The target is a bacterial four-helix bundle protein, possibly a single domain of a longer chain. Its site comprises two helical stretches and the loop between them, with charged residues flanking a hydrophobic patch.

Target sequence: MKNFIHKKLVSERWFKLRFCEQMANIGAEIGRAINWRKRKNYEYSAKAVERALELLYLTIEDSKNRKHLKELTRLRELLIDYFYFDNVYGSSDEFWEKYFFAFNYAARNN

Starting binder, a 113-residue nanobody: DVQLQASGGGSVQAGGSLRLSCVASQNNFDLGLAGWYRQVPGSQRERVALIFFGVTDYAGSVEGRFTISRDNAKNSIYLQMNNLKPEDSAVYYCRASDGGDYWGQGTQVTVSS

Computed backbone of the complex, before any changes:
């Protein structure tokens, strides 16, 4: 997925991806956000988080993912807690790497 | 109307073990996002363990000694605490999220030297 300039076109192409591919792309953005934060580039980190949440919104709206809705909405809560609030749930960089690893593996295994 | 009931606390000597339990009052309550937290008076509540749809994470101070687990058939989450230390003494609270954020009432763990 290379171009998100036109929201309607982006959502149509996004809905054609398998669930694991959608999650892998979200995970790539979260990985970028974590790496930029470690390098103290908070502007680039924030942009990567915003993109991840936009992709997650599309993933929640995708009707094929209805059986995953509870997981997806709680994922959104955890990400927002971690990046924008006080990390009350207590997630970590290592947690996010472990969580998205399975999706990255499944998406490459075509 | 969901309630979480925490139990299994008590007094134990250093090096001992305890298993905490947390039971949700409704059978169809989703325990996909749950955790254990602890608090010593005068301190902030800290995360001990988190479970999210098959992925677990632990505070560094308990890694390798504590294990969170979930039993959906019993509508429960557990914290197995091994090799307990005096610094593990605290009130332990379970937490779960399913359309709302729910906390157990806490269970006291006291580890003596």
């Amino acid at each position: 997925m290379k171009n998100f300039i036109h929201k309607k076109l982006v959502s149509e192409r996004w809905f054609k991806l398998r669930f694991c591919e959608q999650m892998a792309n979200i995970g790539a953005e979260i990985g970028r956000a974590i790496n930029w934060r470690k390098r103290k580039n908070y502007e680039y980190s924030a942009k990567a988080v915003e993109r991840a949440l936009e992709l997650l919104y599309l993933t929640i709206e995708d009707s094929k993912n209805r059986k995953h809705l509870k997981e997806l909405t709680r994922l959104r809560e955890l990400l927002i807690d971690y990046f924008y609030f006080d990390n009350v749930y207590g997630s970590s960089d290592e947690f996010w790497e472990k969580y998205f690893f399975a999706f990255n593996y499944a998406a490459r295994n075509n | 109307d969901v309630q979480l009931q925490a139990s299994g606390g008590g007094s134990v000597q250093a090096g001992g073990s305890l298993r905490l339990s947390c039971v949700a009052s409704q059978n169809n309550f989703d325990l996909g996002l749950a955790g254990w937290y602890r608090q010593v008076p005068g301190s902030q509540r800290e995360r001990v363990a988190l479970i999210f749809f098959g992925v677990t994470d632990y505070a560094g101070s308990v890694e390798g000694r504590f294990t969170i687990s979930r039993d959906n058939a019993k509508n429960s989450i557990y914290l197995q605490m091994n090799n307990l230390k005096p610094e593990d003494s605290a009130v332990y609270y379970c937490r779960a999220s399913d359309g709302g954020d729910y906390w157990g009432q806490g269970t006291q763990v006291t580890v003596s030297s």

All structures and binding outcomes here were computed, not measured. Numbering runs sequentially along each chain and follows no antibody scheme.

At the start, the binder's Asp30 (CDR1) and Asp98 (CDR3) faced the target helix bearing Lys70 and Arg74. CDR2 reached from that helix to the one bearing Phe95, Lys98 and Tyr99, while framework residues Tyr37 and Arg47 hydrogen-bonded to the target's loop backbone.

## F53Y

In the F53Y variant, predicted recognition of the target was better. In CDR2, Phe53 had rested against target Glu71 and Arg74. Tyrosine stayed against Glu71 and hydrogen-bonded to its backbone and to Arg74, so a hydroxyl probably suited this polar edge. This became the parent sequence.

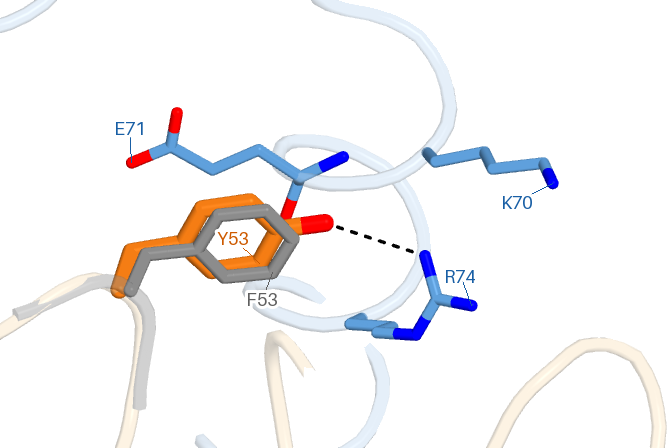
F53Y beside target Lys70, Glu71 and Arg74, with the old side chain gray, the new one orange and target residues blue. Dashes in these pictures mark polar contacts in a single prediction; the text counts only contacts that most of the models share.

## D30I, Y53K, D101V

The prediction for D30I, Y53K and D101V together was strongly unfavorable. No reliable pose emerged. The mutations removed the Asp30 carboxylate that paired with target Arg74 and the hydrogen-bonding ring of Tyr53, whereas CDR3's Asp101 had made no consistent contact. Their separate effects were unresolved.

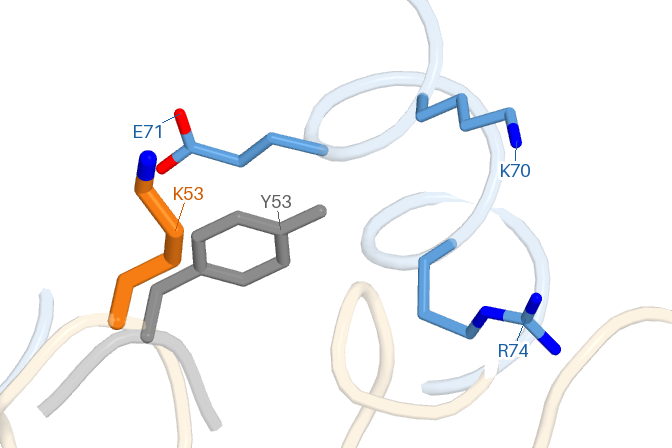
Y53K with target Lys70, Glu71 and Arg74.

## V55T

Given V55T, the variant was expected to surpass the parent sequence in binding. Like valine, threonine at this CDR2 position lay against target Phe95, Lys98 and Tyr99. Elsewhere, binder Asp57 gained a salt bridge to target Lys98, and the backbone of binder Asp30 bonded to target Arg74. The benefit of this similarly sized, more polar residue may therefore have been indirect. V55T was carried forward.

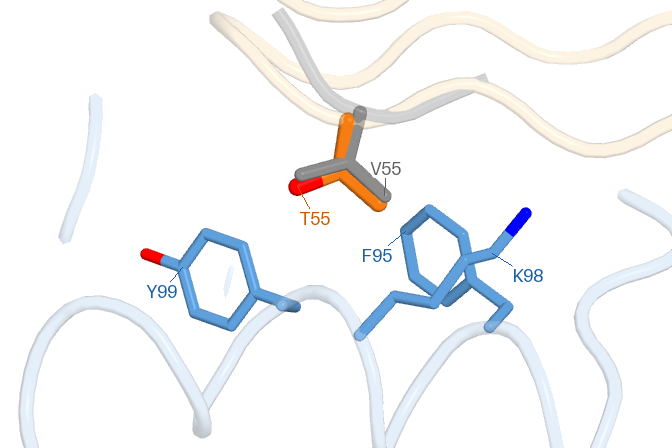
V55T with target Phe95, Lys98 and Tyr99.

## F52W, D57N, S97L

Swapping in F52W, D57N and S97L was predicted to leave a much weaker binder. It could not be placed with confidence. In CDR2, Phe52 had nestled among target Arg74, Leu75, Leu78, Phe95 and Tyr99, where tryptophan may have been too bulky. Asn57 also lacked the charge to pair with target Lys98, and leucine replaced a CDR3 serine that had hydrogen-bonded to target Tyr89.

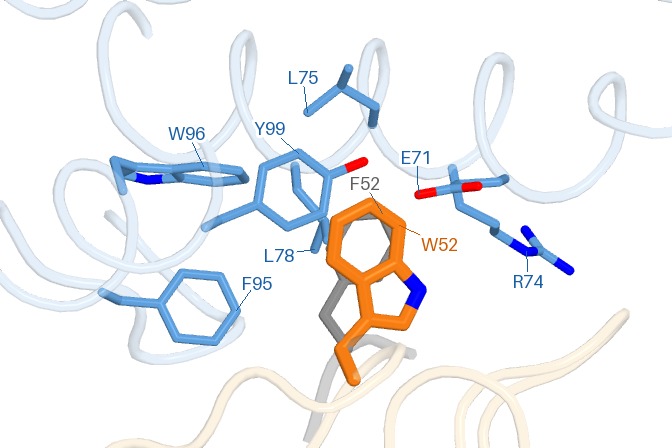
F52W among target Arg74, Leu75, Leu78, Phe95 and Tyr99.

## G32F, Y53F, T55V

With G32F, Y53F and T55V, modelled recognition was far poorer. This amounted to the starting sequence with phenylalanine at CDR1 position 32, where it only grazed target Arg74, as glycine had. The hydrogen bonds of binder Tyr53 vanished, and Val55 no longer reached target Phe95. Binder Leu31 also took over contacts with target Lys70 and Arg74 from Asp30, suggesting that CDR1 had shifted.

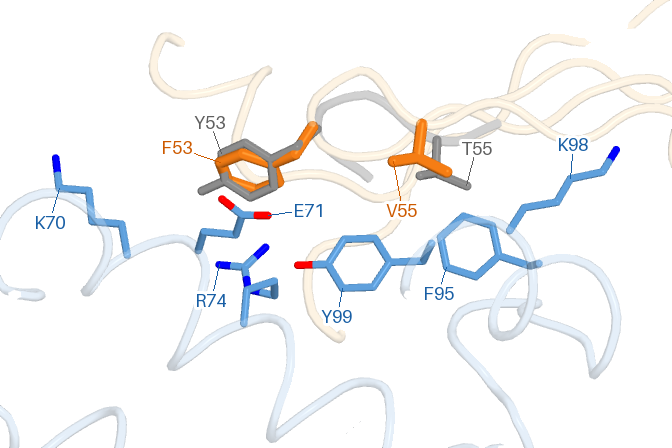
T55V and Y53F with target Glu71, Arg74, Phe95, Lys98 and Tyr99.

## L33F, L50Q, R95K

The computed effect of L33F, L50Q and R95K was unfavorable. In CDR1, Phe33 kept leucine's contacts with target Arg74, Leu78 and Tyr89. In CDR2, however, Gln50 gave up packing against target Ser91 and Phe95, and in CDR3, Lys95 lost arginine's hold on target Tyr89 and the Val88 backbone. Hydrogen bonds from binder Tyr37, Tyr53 and Asp57 also went, apparently outweighing a new one from Arg47.

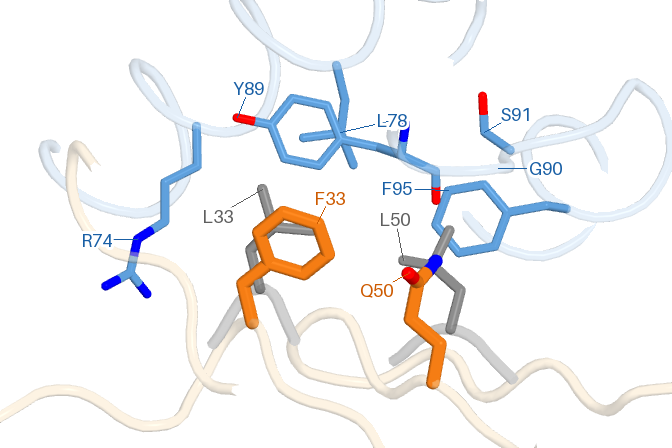
L33F and L50Q with target Arg74, Leu78, Tyr89, Ser91 and Phe95.

## F52L, T56I, S97N

Given F52L, T56I and S97N, the variant was expected to bind better than the parent sequence. Leu52 let go of target Arg74 and Leu78 but reached Trp96, keeping Leu75, Phe95 and Tyr99. Ile56 preserved a backbone hydrogen bond to target Lys98, and Asn97 preserved those to target Arg74 and Tyr89. Leucine may have fitted the hydrophobic patch better, though no mutation was isolated. All three entered the parent sequence.

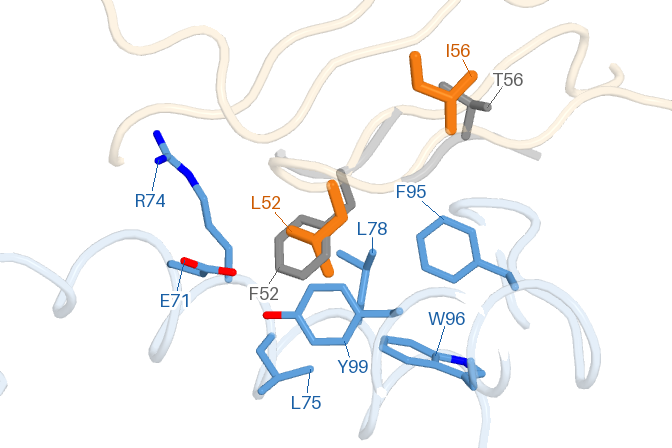
F52L and T56I with target Leu75, Phe95, Trp96 and Tyr99.

## L33I

Swapping in L33I left a far weaker predicted binder. Isoleucine still met target Arg74 and Tyr89 but missed Leu78, and binder Leu52 lost touch with target Leu75. Branching closer to the backbone probably spoiled the fit, despite the unchanged size.

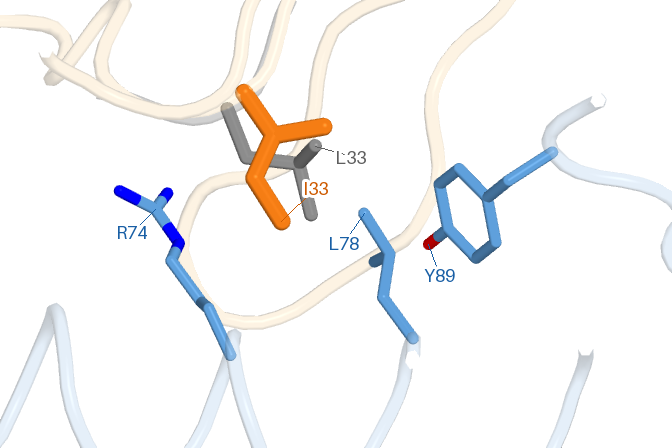
L33I with target Arg74, Leu78 and Tyr89.

## L52M

In the L52M variant, predicted recognition was poorer. Methionine retained target Leu75, Phe95 and Tyr99 but traded Trp96 for Arg74, resembling the earlier phenylalanine. That suggested an advantage in the way leucine reached Trp96.

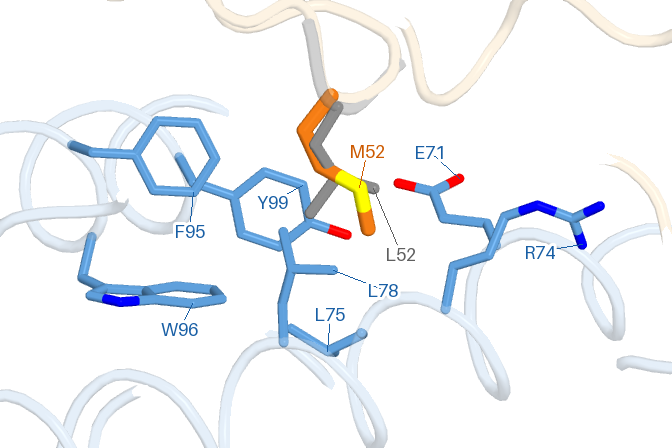
L52M among target Arg74, Leu75, Phe95, Trp96 and Tyr99.

## L33F, L50M, D57L

L33F, L50M and D57L were together computed to be very unfavorable. The pose was too uncertain to read new contacts. Positions 33 and 50 stayed hydrophobic but changed shape, while Leu57 could supply neither aspartate's hydrogen bond to target Ser92 nor its salt bridge to target Lys98, a plausible part of the loss.

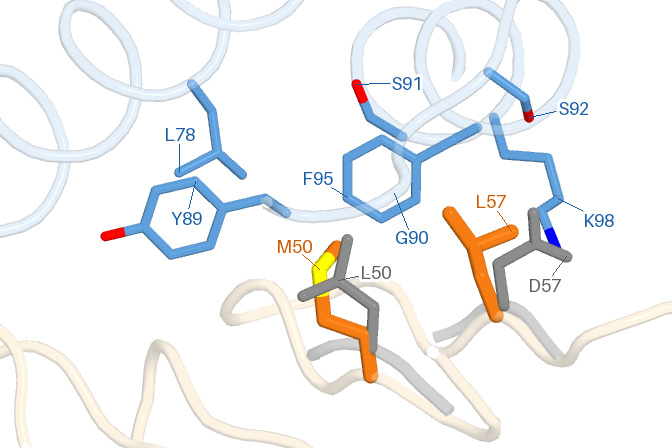
D57L and L50M, laid onto the earlier design's pose, with target Ser91, Ser92, Phe95 and Lys98.

## L52P

Given L52P, binding was expected to fall far short of the parent sequence. There was no dependable model of the complex. Proline probably could not fill leucine's place among target Leu75, Phe95, Trp96 and Tyr99, and its ring may have distorted the CDR2 backbone.

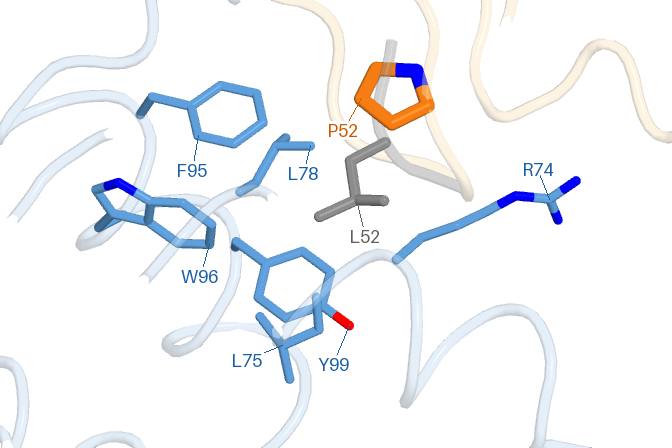
L52P, laid onto the earlier design's pose, with target Leu75, Phe95, Trp96 and Tyr99.

## D30Q

Introducing D30Q was predicted to weaken binding greatly. Aspartate had lain against target Lys70 and Arg74, forming a salt bridge with the latter, whereas glutamine merely brushed Lys70. Binder Tyr53 lost its hydrogen bond to Arg74, although binder Asn97 gained one. This basic patch appeared to need the negative charge.

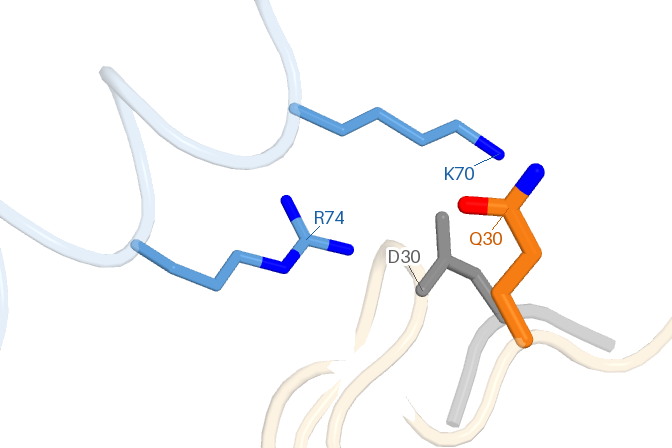
D30Q with target Lys70 and Arg74.

## Y53D, R95L, D98R

In the variant with Y53D, R95L and D98R, modelled recognition was much poorer. Its placement was unresolved. Binder Asp98 had formed salt bridges with target Lys70 and Arg74, which would probably repel arginine. The binder also lost the Tyr53 ring and the Arg95 side chain that bonded to the target loop, so no single cause could be assigned.

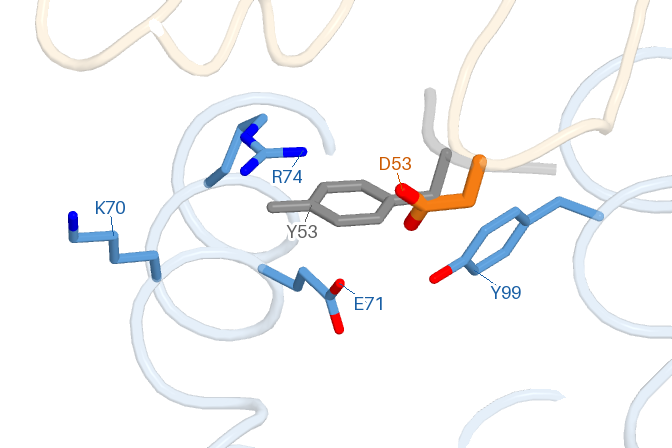
Y53D with target Lys70, Glu71, Arg74 and Tyr99.

## Y53K

For Y53K alone, the prediction was strongly unfavorable. No convincing pose was found. Lysine might have paired with target Glu71, but it removed tyrosine's ring and hydroxyl and brought positive charge near target Lys70 and Arg74. This mutation could have accounted for the earlier result with D30I and D101V, though that did not make those harmless.

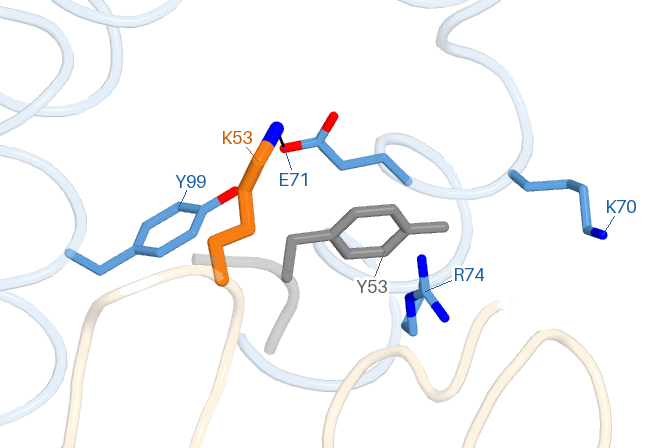
Y53K with target Lys70, Glu71, Arg74 and Tyr99.

## D57F

Given D57F, the variant was expected to bind far less well than the parent sequence. Phenylalanine leaned on target Glu94 and Phe95 but forfeited the hydrogen bond to Ser92 and the salt bridge to Lys98. Nonpolar contact seemed a poor substitute for those polar links.

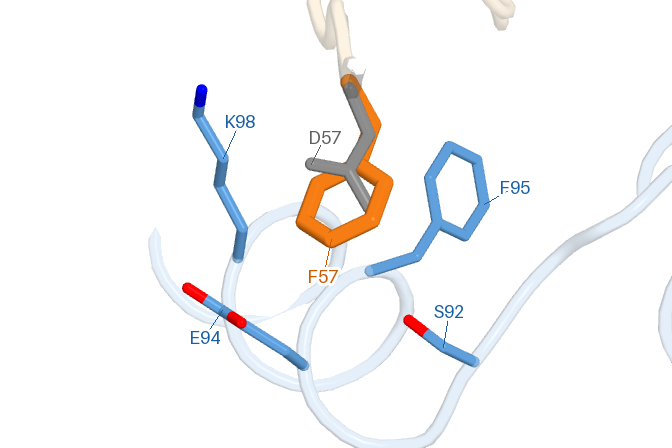
D57F with target Ser92, Glu94, Phe95 and Lys98.

## L33Y

Swapping in L33Y gave a much weaker binder in the prediction. Tyrosine touched target Arg74, Leu78 and Tyr89 just as leucine had, so its own contacts did not explain the drop. As with L33I, binder Leu52 and Asp57 lost packing against target Leu75 and Lys98 respectively, hinting that shape here affected how CDR2 sat.

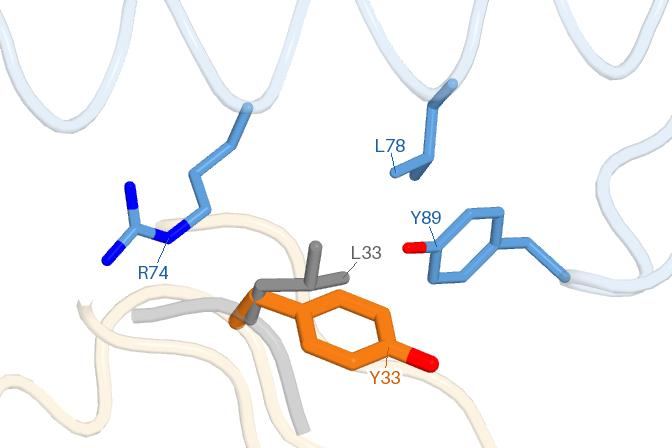
L33Y with target Arg74, Leu78 and Tyr89.

## L50N, D57N, N97R

With L50N, D57N and N97R, predicted recognition was far poorer. The new contacts could not be established. Asn50 put a polar group where leucine had met target Ser91 and Phe95, Asn57 removed the charge facing target Lys98, and Arg97 added positive charge near target Arg74. Any of these could have contributed.

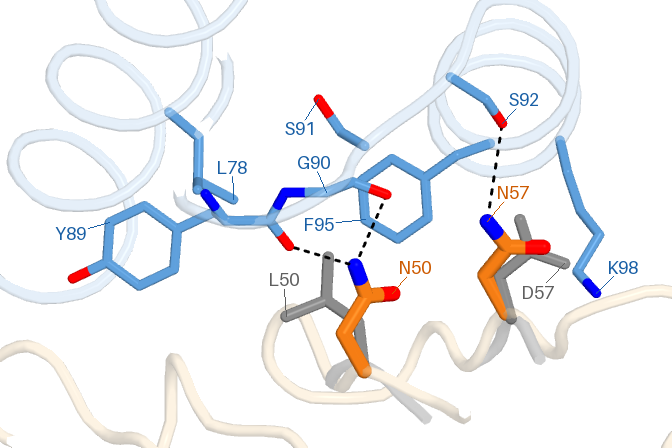
L50N and D57N with target Ser91, Ser92, Phe95 and Lys98.

## What the target favored

The best design carried F52L, Y53 from F53Y, V55T, T56I and S97N. It was predicted to bind far better than the start, with a confidently modelled interface.

Final sequence: DVQLQASGGGSVQAGGSLRLSCVASQNNFDLGLAGWYRQVPGSQRERVALILYGTIDYAGSVEGRFTISRDNAKNSIYLQMNNLKPEDSAVYYCRANDGGDYWGQGTQVTVSS

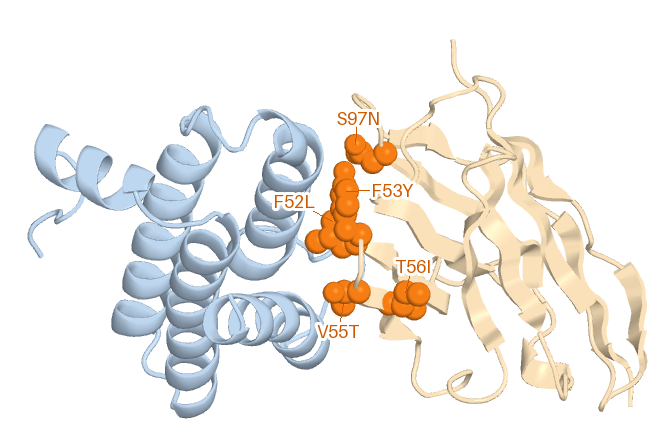
The whole final complex, with the target pale blue, the binder pale orange and side chains that differ from the start as orange spheres.

The predictions favored a closely fitted hydrophobic center, with binder Leu33 against target Leu78 and Tyr89, and binder Leu52 among target Leu75, Phe95, Trp96 and Tyr99. Around it they favored acids facing the target's basic residues: binder Asp30 and Asp98 opposite Lys70 and Arg74, and binder Asp57 opposite Lys98. Tyrosine was preferred at binder position 53, where it both packed and hydrogen-bonded, and threonine over valine at 55.

The binder's Tyr37, Arg47, Leu50, Arg95 and Asn97 held the target loop. The evidence for these, as for Ile56 and Asp98, was less direct, because none was changed alone.

The predictions argued against removing the acid at binder position 30 or 57, bringing positive charge toward target Lys70 and Arg74, or placing methionine or proline at binder position 52. They also disfavored reshaping the binder's Leu33, where even isoleucine was costly.